# A nanobody against a glutaredoxin-like domain: design review

The target is a glutaredoxin-like domain from Cellulomonadaceae.

Target sequence: MTENAARVVLYGRDGCHLCEVARDVVADVCARTDTRWVETDVDTDPALADEHGEFVPVVTVDGVRRAVYTVDPVRLEKALRRGQPGGTDDRRGVTQ

Starting nanobody, numbered sequentially along the chain: EVQLVESGGGLVQAGGSLRLSCVASGITRPTPQMAWYRQPPGNERDWVATIAPGFTFYADSVKGRFTVSRDNAKNTLYLQMNSLEPEDTATYYCWDNKHRIWGQGTLVTVSS

In silico complex, binder last:
Amino acid sequence: MTENAARVVLYGRDGCHLCEVARDVVADVCARTDTRWVETDVDTDPALADEHGEFVPVVTVDGVRRAVYTVDPVRLEKALRRGQPGGTDDRRGVTQ
Amino acid sequence: EVQLVESGGGLVQAGGSLRLSCVASGITRPTPQMAWYRQPPGNERDWVATIAPGFTFYADSVKGRFTVSRDNAKNTLYLQMNSLEPEDTATYYCWDNKHRIWGQGTLVTVSS
Repeated sequence: MTENAARVVLYGRDGCHLCEVARDVVADVCARTDTRWVETDVDTDPALADEHGEFVPVVTVDGVRRAVYTVDPVRLEKALRRGQPGGTDDRRGVTQ
Repeated sequence: EVQLVESGGGLVQAGGSLRLSCVASGITRPTPQMAWYRQPPGNERDWVATIAPGFTFYADSVKGRFTVSRDNAKNTLYLQMNSLEPEDTATYYCWDNKHRIWGQGTLVTVSS
């Protein structure tokens, strides 16, 4: 794993209270799971503002959107401890 | 130019009610996420409530007493404040999350 490969991204915006609440949750869960994370201000990039701006805070794990507006710490921790979809998703109904 | 103008503040007795309005102008579509904040005299600005598509959120101190709502046809955000307490005394500000702007505020004074 490289120092540049944060698994968790919190997309937020200045003046956004929900983003502040989400930051606290993400920081706590990531610390408890030894997971690297970064926070990104969506207004630094027009593409991020278009994709996430009306939904902030947005949390992604490994590029997959896992939370919008609020972050459930139990669900986030569960997603992080699996690491990859292969833990549960590869076996569900796909073999038909 | 986008502007927010709050109104509806005033002096009210404890236990009373007020409805604040925040009219947005200079926009063609309502901003999905908007919020109310308040600044008590001599204190920092505190979050009160947020409205987003399908969701409303409230500070613990106002849950059950305050209701945030909106009328998209009028580009207006509302804050219904019931069971007001002296601790609710503050200048109330509207926040537009997309445009990152504040209104000028409306003063609410709750007397004992």

All structures and outcomes described here were computed by models; none was measured in an experiment.

## CDR2 beside the target's L18

The first mutant carried F57W. In the starting design, the binder's F57, in CDR2, packed against the target's L18, on a helix, and T70, in a nearby loop. The replacement was computed to be neither favorable nor unfavorable, so the working design stayed as it was. W57 kept both contacts and added the target's Y69. One large aromatic side chain had taken the place of another, which may be why so little changed.

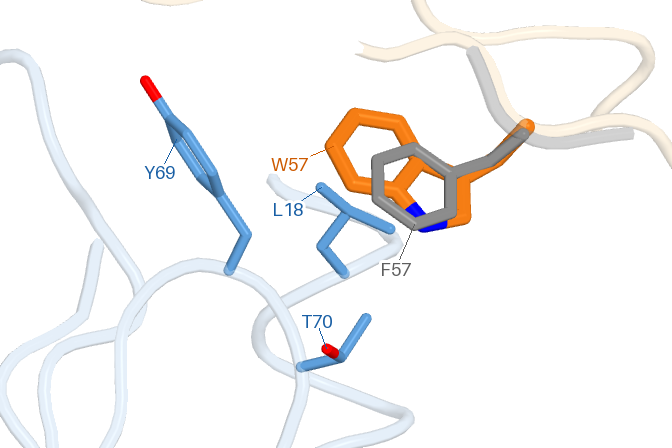
Close-up of F57W, with the old side chain gray, the new one orange, and the target's L18, Y69 and T70 blue. Dashes in these pictures mark polar contacts in a single prediction; the text follows the consensus of the predictions, so the two can differ.

The next mutant tested T50I, also in CDR2. The binder's T50 packed on the target's L18. By the model, this mutant was less likely to bind, and T50 was kept. I50 still touched L18 and reached the neighboring H17 as well, so the contacts do not explain the loss.

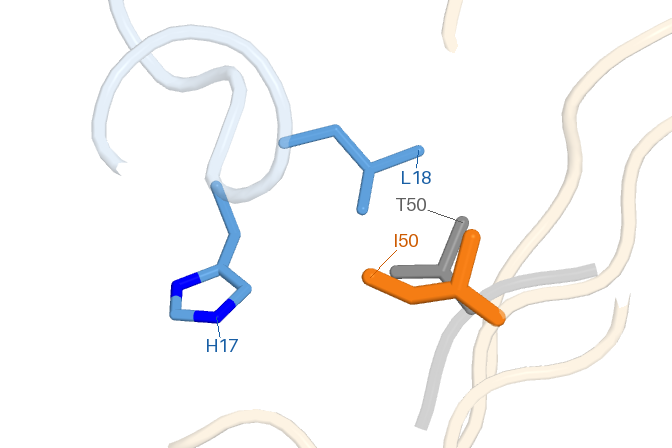
Close-up of T50I beside the target's H17 and L18.

## CDR2 at Y69 and CDR3 between R13 and D43

Two replacements were then made together, A52V in CDR2 and R100K in CDR3. A52 packed on the target's Y69. R100 formed a salt bridge with the target's D43, but its positive charge also sat close to that of the target's R13. The double mutant outperformed the working design in silico, and both replacements were carried forward. V52 still packed on Y69, K100 kept the salt bridge without the close like charge, and the binder's N97 gained a hydrogen bond to R13. Easing the repulsion at R13 may have helped, but the pair was never separated, so neither replacement can claim the gain.

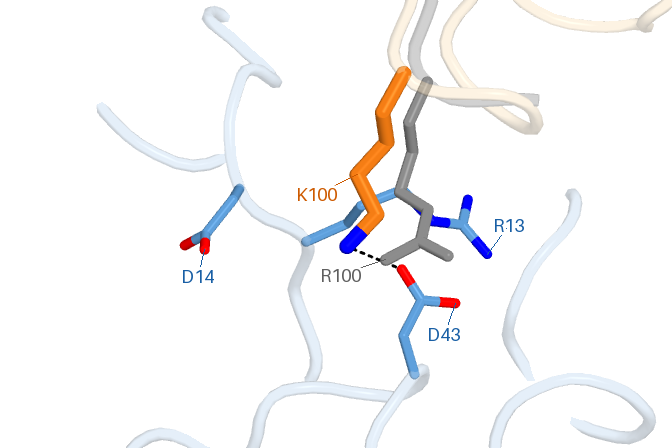
Close-up of R100K near the target's R13, D14 and D43.

## The CDR1 edge at E54, with CDR2 alongside

The following mutant combined R29G in CDR1 with F57N in CDR2. R29 made a salt bridge with the target's E54, while F57 packed on L18 and T70. Together the replacements made a poorer predicted binder, and neither was kept. G29 had no steady contact with the target and N57 only grazed L18, although V52, P53 and F55 each picked up a contact nearby. A polar side chain in place of an aromatic one beside L18 is a plausible cause, but this mutant alone cannot separate it from the loss of R29.

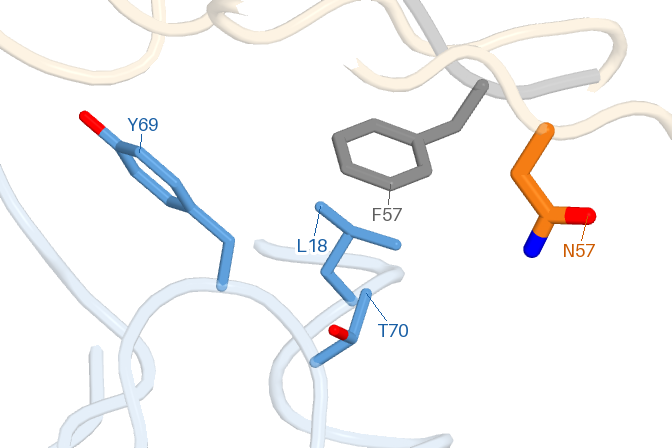
Close-up of F57N near the target's L18, Y69 and T70.

T31L came next, in CDR1, at a residue with no steady contact to the target. The mutant scored level with the working design, which was left unchanged. L31 made no steady contact either, which fits the flat result, even though the binder's K98 gained a salt bridge with E54.

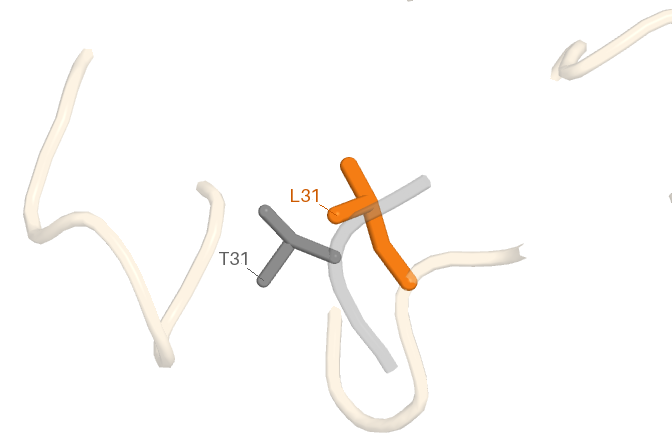
Close-up of T31L, where no target residue is close enough to be drawn.

## CDR2 and CDR3 changed together

Another double mutant paired F57L in CDR2 with N97R in CDR3. F57 packed on L18 and T70; N97 hydrogen-bonded to the target's R13. The pair was computed to be unfavorable and was dropped. L57 packed on H17, L18 and V21, but R97 brought a positive charge close to that of R13 while hydrogen-bonding to the backbone of G15. Contacts made elsewhere by P32, Y37 and W95 disappeared. Repulsion at R13 may have contributed; the share due to L57 is unknown.

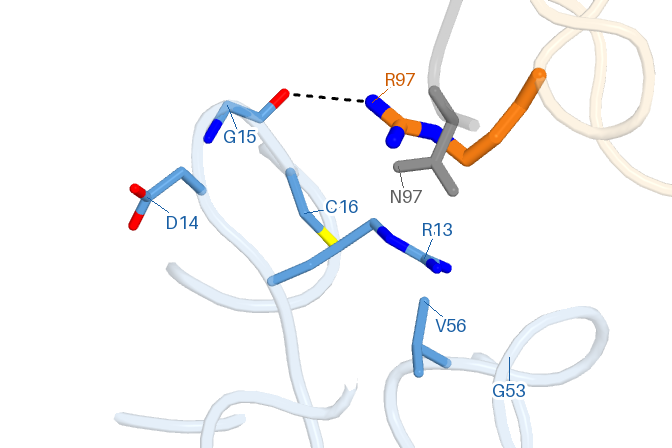
Close-up of N97R near the target's R13, D14, G15, C16, G53 and V56.

## R29 alone in CDR1

R29N changed the CDR1 arginine by itself, removing the side chain that paired with the target's E54. By the score, the mutant was neither superior nor inferior, and R29 stayed. N29 made no steady contact with the target. The uncharged asparagine could not replace the salt bridge, so that pairing seems to have added little to predicted binding.

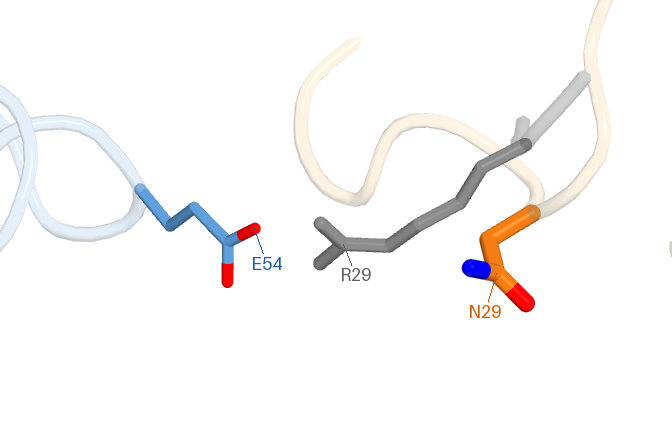
Close-up of R29N near the target's E54.

## CDR3 at R13

In the next mutant, N97A shortened the CDR3 side chain that hydrogen-bonded to the target's R13. It underperformed the working design in silico, so N97 was retained. A97 came only loosely near R13, and K100 no longer packed there. Alanine is small and has no polar side-chain group, which probably left this spot underused.

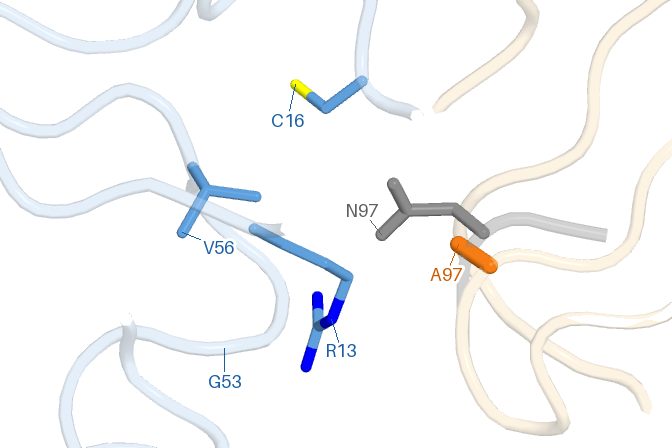
Close-up of N97A near the target's R13, C16, G53 and V56.

## CDR2 around Y69

F55W replaced one CDR2 aromatic with a larger one. F55 packed on the target's Y69. The model rated the mutant about as likely to bind as the working design, and F55 was kept. W55 had no steady contact with the target, while P53 took up packing on Y69 and N97 lost its hydrogen bond to R13. The contact from P53 may have made up for part of what was lost.

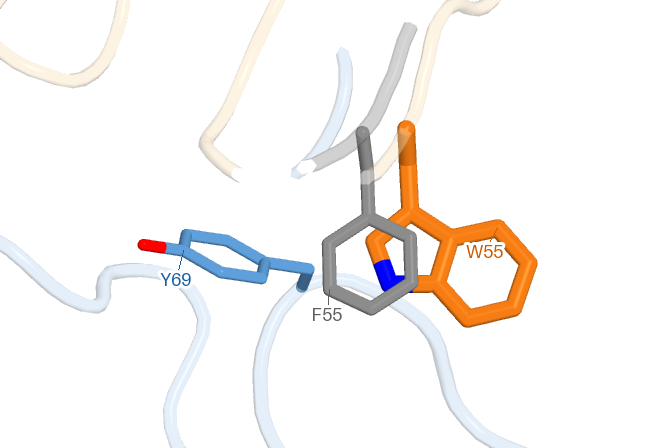
Close-up of F55W near the target's Y69.

T50I then returned, this time joined by F55M. T50 packed on L18 and F55 on Y69. This double mutant was about as good a predicted binder as the working design, which remained in place. I50 packed on H17 and L18, M55 stayed on Y69, and P53 joined it there. Methionine is also apolar, which may be why it could stand in for phenylalanine at Y69, but the pairing does not show how the two replacements balanced.

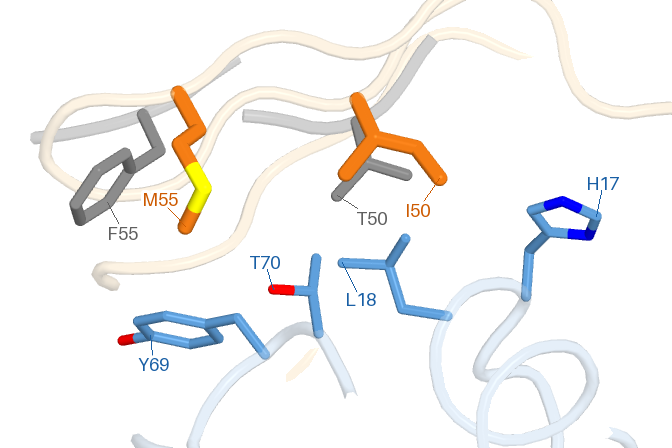
Close-up of T50I and F55M near the target's H17, L18, Y69 and T70.

## CDR3 at D43, and P32 in CDR1

K100L exchanged the CDR3 lysine that packed on R13 and D43 and made the salt bridge with D43. The mutant was inferior by the score, and K100 stayed. L100 had only loose contact with R13, D14 and D43, and N97 lost its hydrogen bond to R13. Leucine carries no charge to pair with the acidic D43, the likeliest reason for the drop.

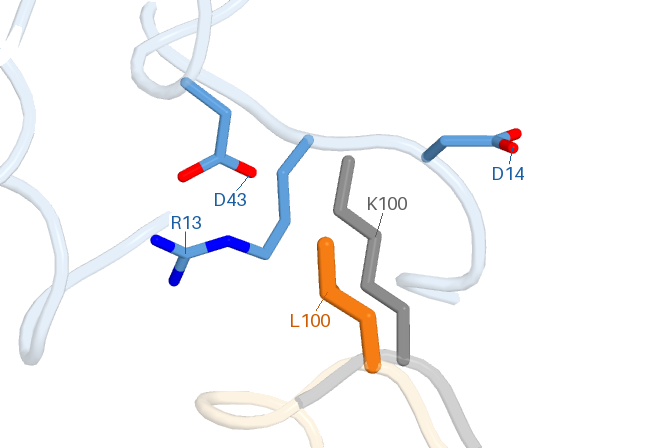
Close-up of K100L near the target's R13, D14 and D43.

The same position changed again in a mutant with P32R in CDR1 and K100H in CDR3. P32 packed on the target's E54, and K100 held D43. The computed result was level with the working design, so neither replacement was adopted. R32 packed on the target's own F55 and hydrogen-bonded to Y69; H100 packed on R13 and hydrogen-bonded to D43. Histidine's polar side chain may have preserved part of the link to D43, though the effect of R32 cannot be separated out.

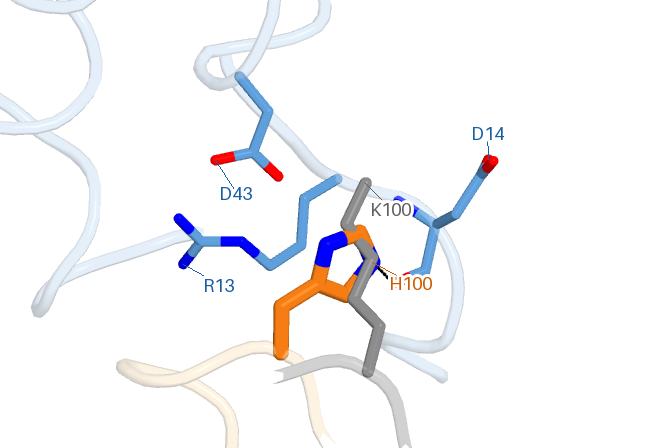
Close-up of K100H near the target's R13, D14 and D43.

## CDR2 at L18 again

F57V put a smaller apolar side chain where F57 packed on L18 and T70. The mutant was computed to be favorable, and V57 became part of the working design. V57 packed on L18 alone, F55 now reached T70, P53 packed on Y69, and N97 gave up its hydrogen bond to R13. Valine may have kept the apolar contact while leaving room for its neighbors.

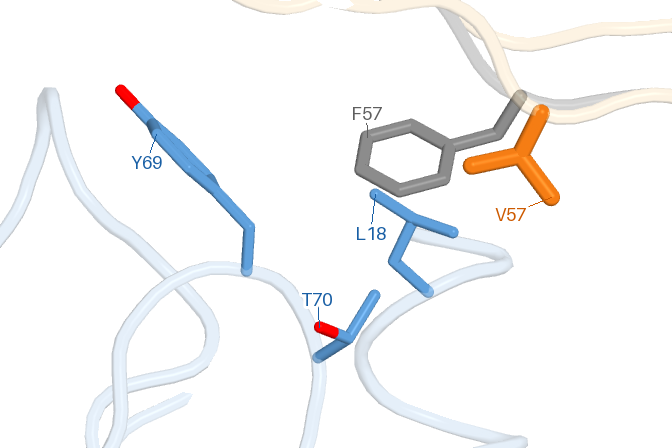
Close-up of F57V near the target's L18, Y69 and T70.

With V57 in place, T50D was tried at the residue packing on L18. The model judged this mutant less likely to bind, and T50 was kept once more. D50 still touched L18, while R29 lost its salt bridge with E54. A negative charge is poorly suited to the apolar L18, which may explain the result.

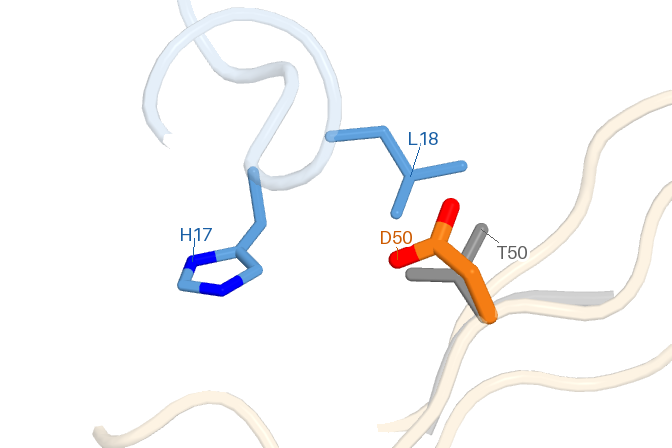
Close-up of T50D near the target's H17 and L18.

## CDR3 between R13 and C16

N97L addressed the CDR3 residue that, since F57V, had only loose contact with the target's R13, C16, G53 and V56. The mutant was a better predicted binder, and L97 was carried forward. L97 packed on R13 and C16, even as Y37 lost its hydrogen bond to the backbone of G15 and K100 stopped packing on R13. The larger apolar side chain probably filled this spot better than asparagine had.

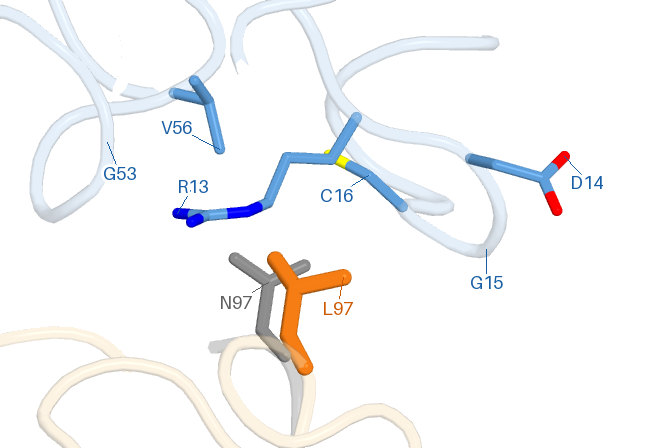
Close-up of N97L near the target's R13, D14, G15, C16, G53 and V56.

The next mutant joined L97N, restoring the earlier asparagine, with K98G. L97 packed on R13 and C16; K98 was only loosely placed near R13 and E54. The pair underperformed in silico, and the working design was retained. N97 again sat loosely, and G98 barely met R13, although the contacts from Y37 and K100 returned. Losing L97's apolar packing fits the decline; any part played by G98 is unresolved.

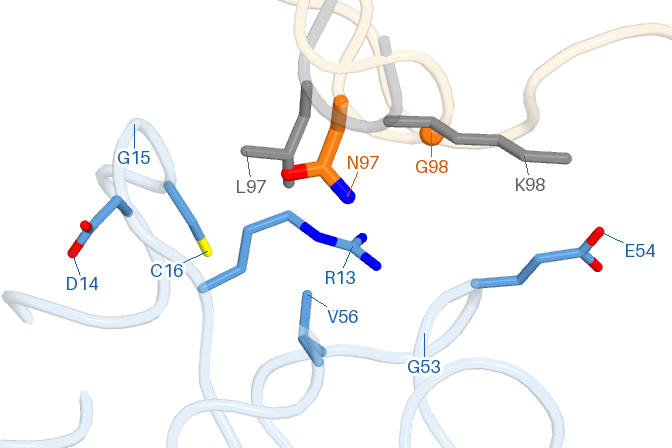
Close-up of L97N and K98G near the target's R13, D14, G15, C16, G53, E54 and V56.

## The final design and what this target wants

The best design carried A52V, R100K, F57V and N97L, and was superior to the start by a large margin in the score.

Final nanobody: EVQLVESGGGLVQAGGSLRLSCVASGITRPTPQMAWYRQPPGNERDWVATIVPGFTVYADSVKGRFTVSRDNAKNTLYLQMNSLEPEDTATYYCWDLKHKIWGQGTLVTVSS

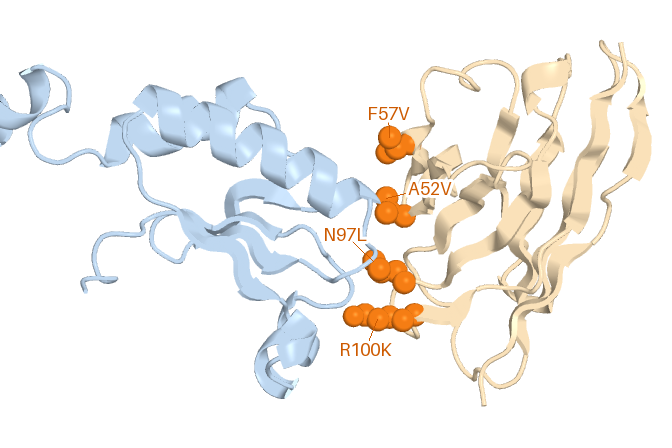
The whole final complex, with the target pale blue, the binder pale orange, and the side chains that differ from the start shown as orange spheres.

The predictions favor a compact, mostly apolar CDR2 surface against the target's L18, Y69 and T70. At position 57, valine did best; tryptophan merely matched phenylalanine, while asparagine and leucine failed only in company with other replacements, so their own effects remain uncertain. Position 50 favored threonine: aspartate did worse, as did isoleucine alone, though isoleucine was tolerated alongside F55M. Position 55 accepted tryptophan without gain. V52 suited Y69, but its benefit was never separated from that of R100K.

In CDR3, position 100 calls for a side chain that can engage D43. Lysine served well, leucine did not, and histidine held level in a double mutant. Position 97 favored leucine over asparagine once V57 was present; alanine was too small in the earlier design, and arginine risks repulsion with R13.

The CDR1 edge offered less. R29's salt bridge with E54 looked dispensable, and T31 made little difference. Q33, W47 and W95 also contact the target in the final model, but were never varied, so keeping them is a cautious choice rather than a tested lesson.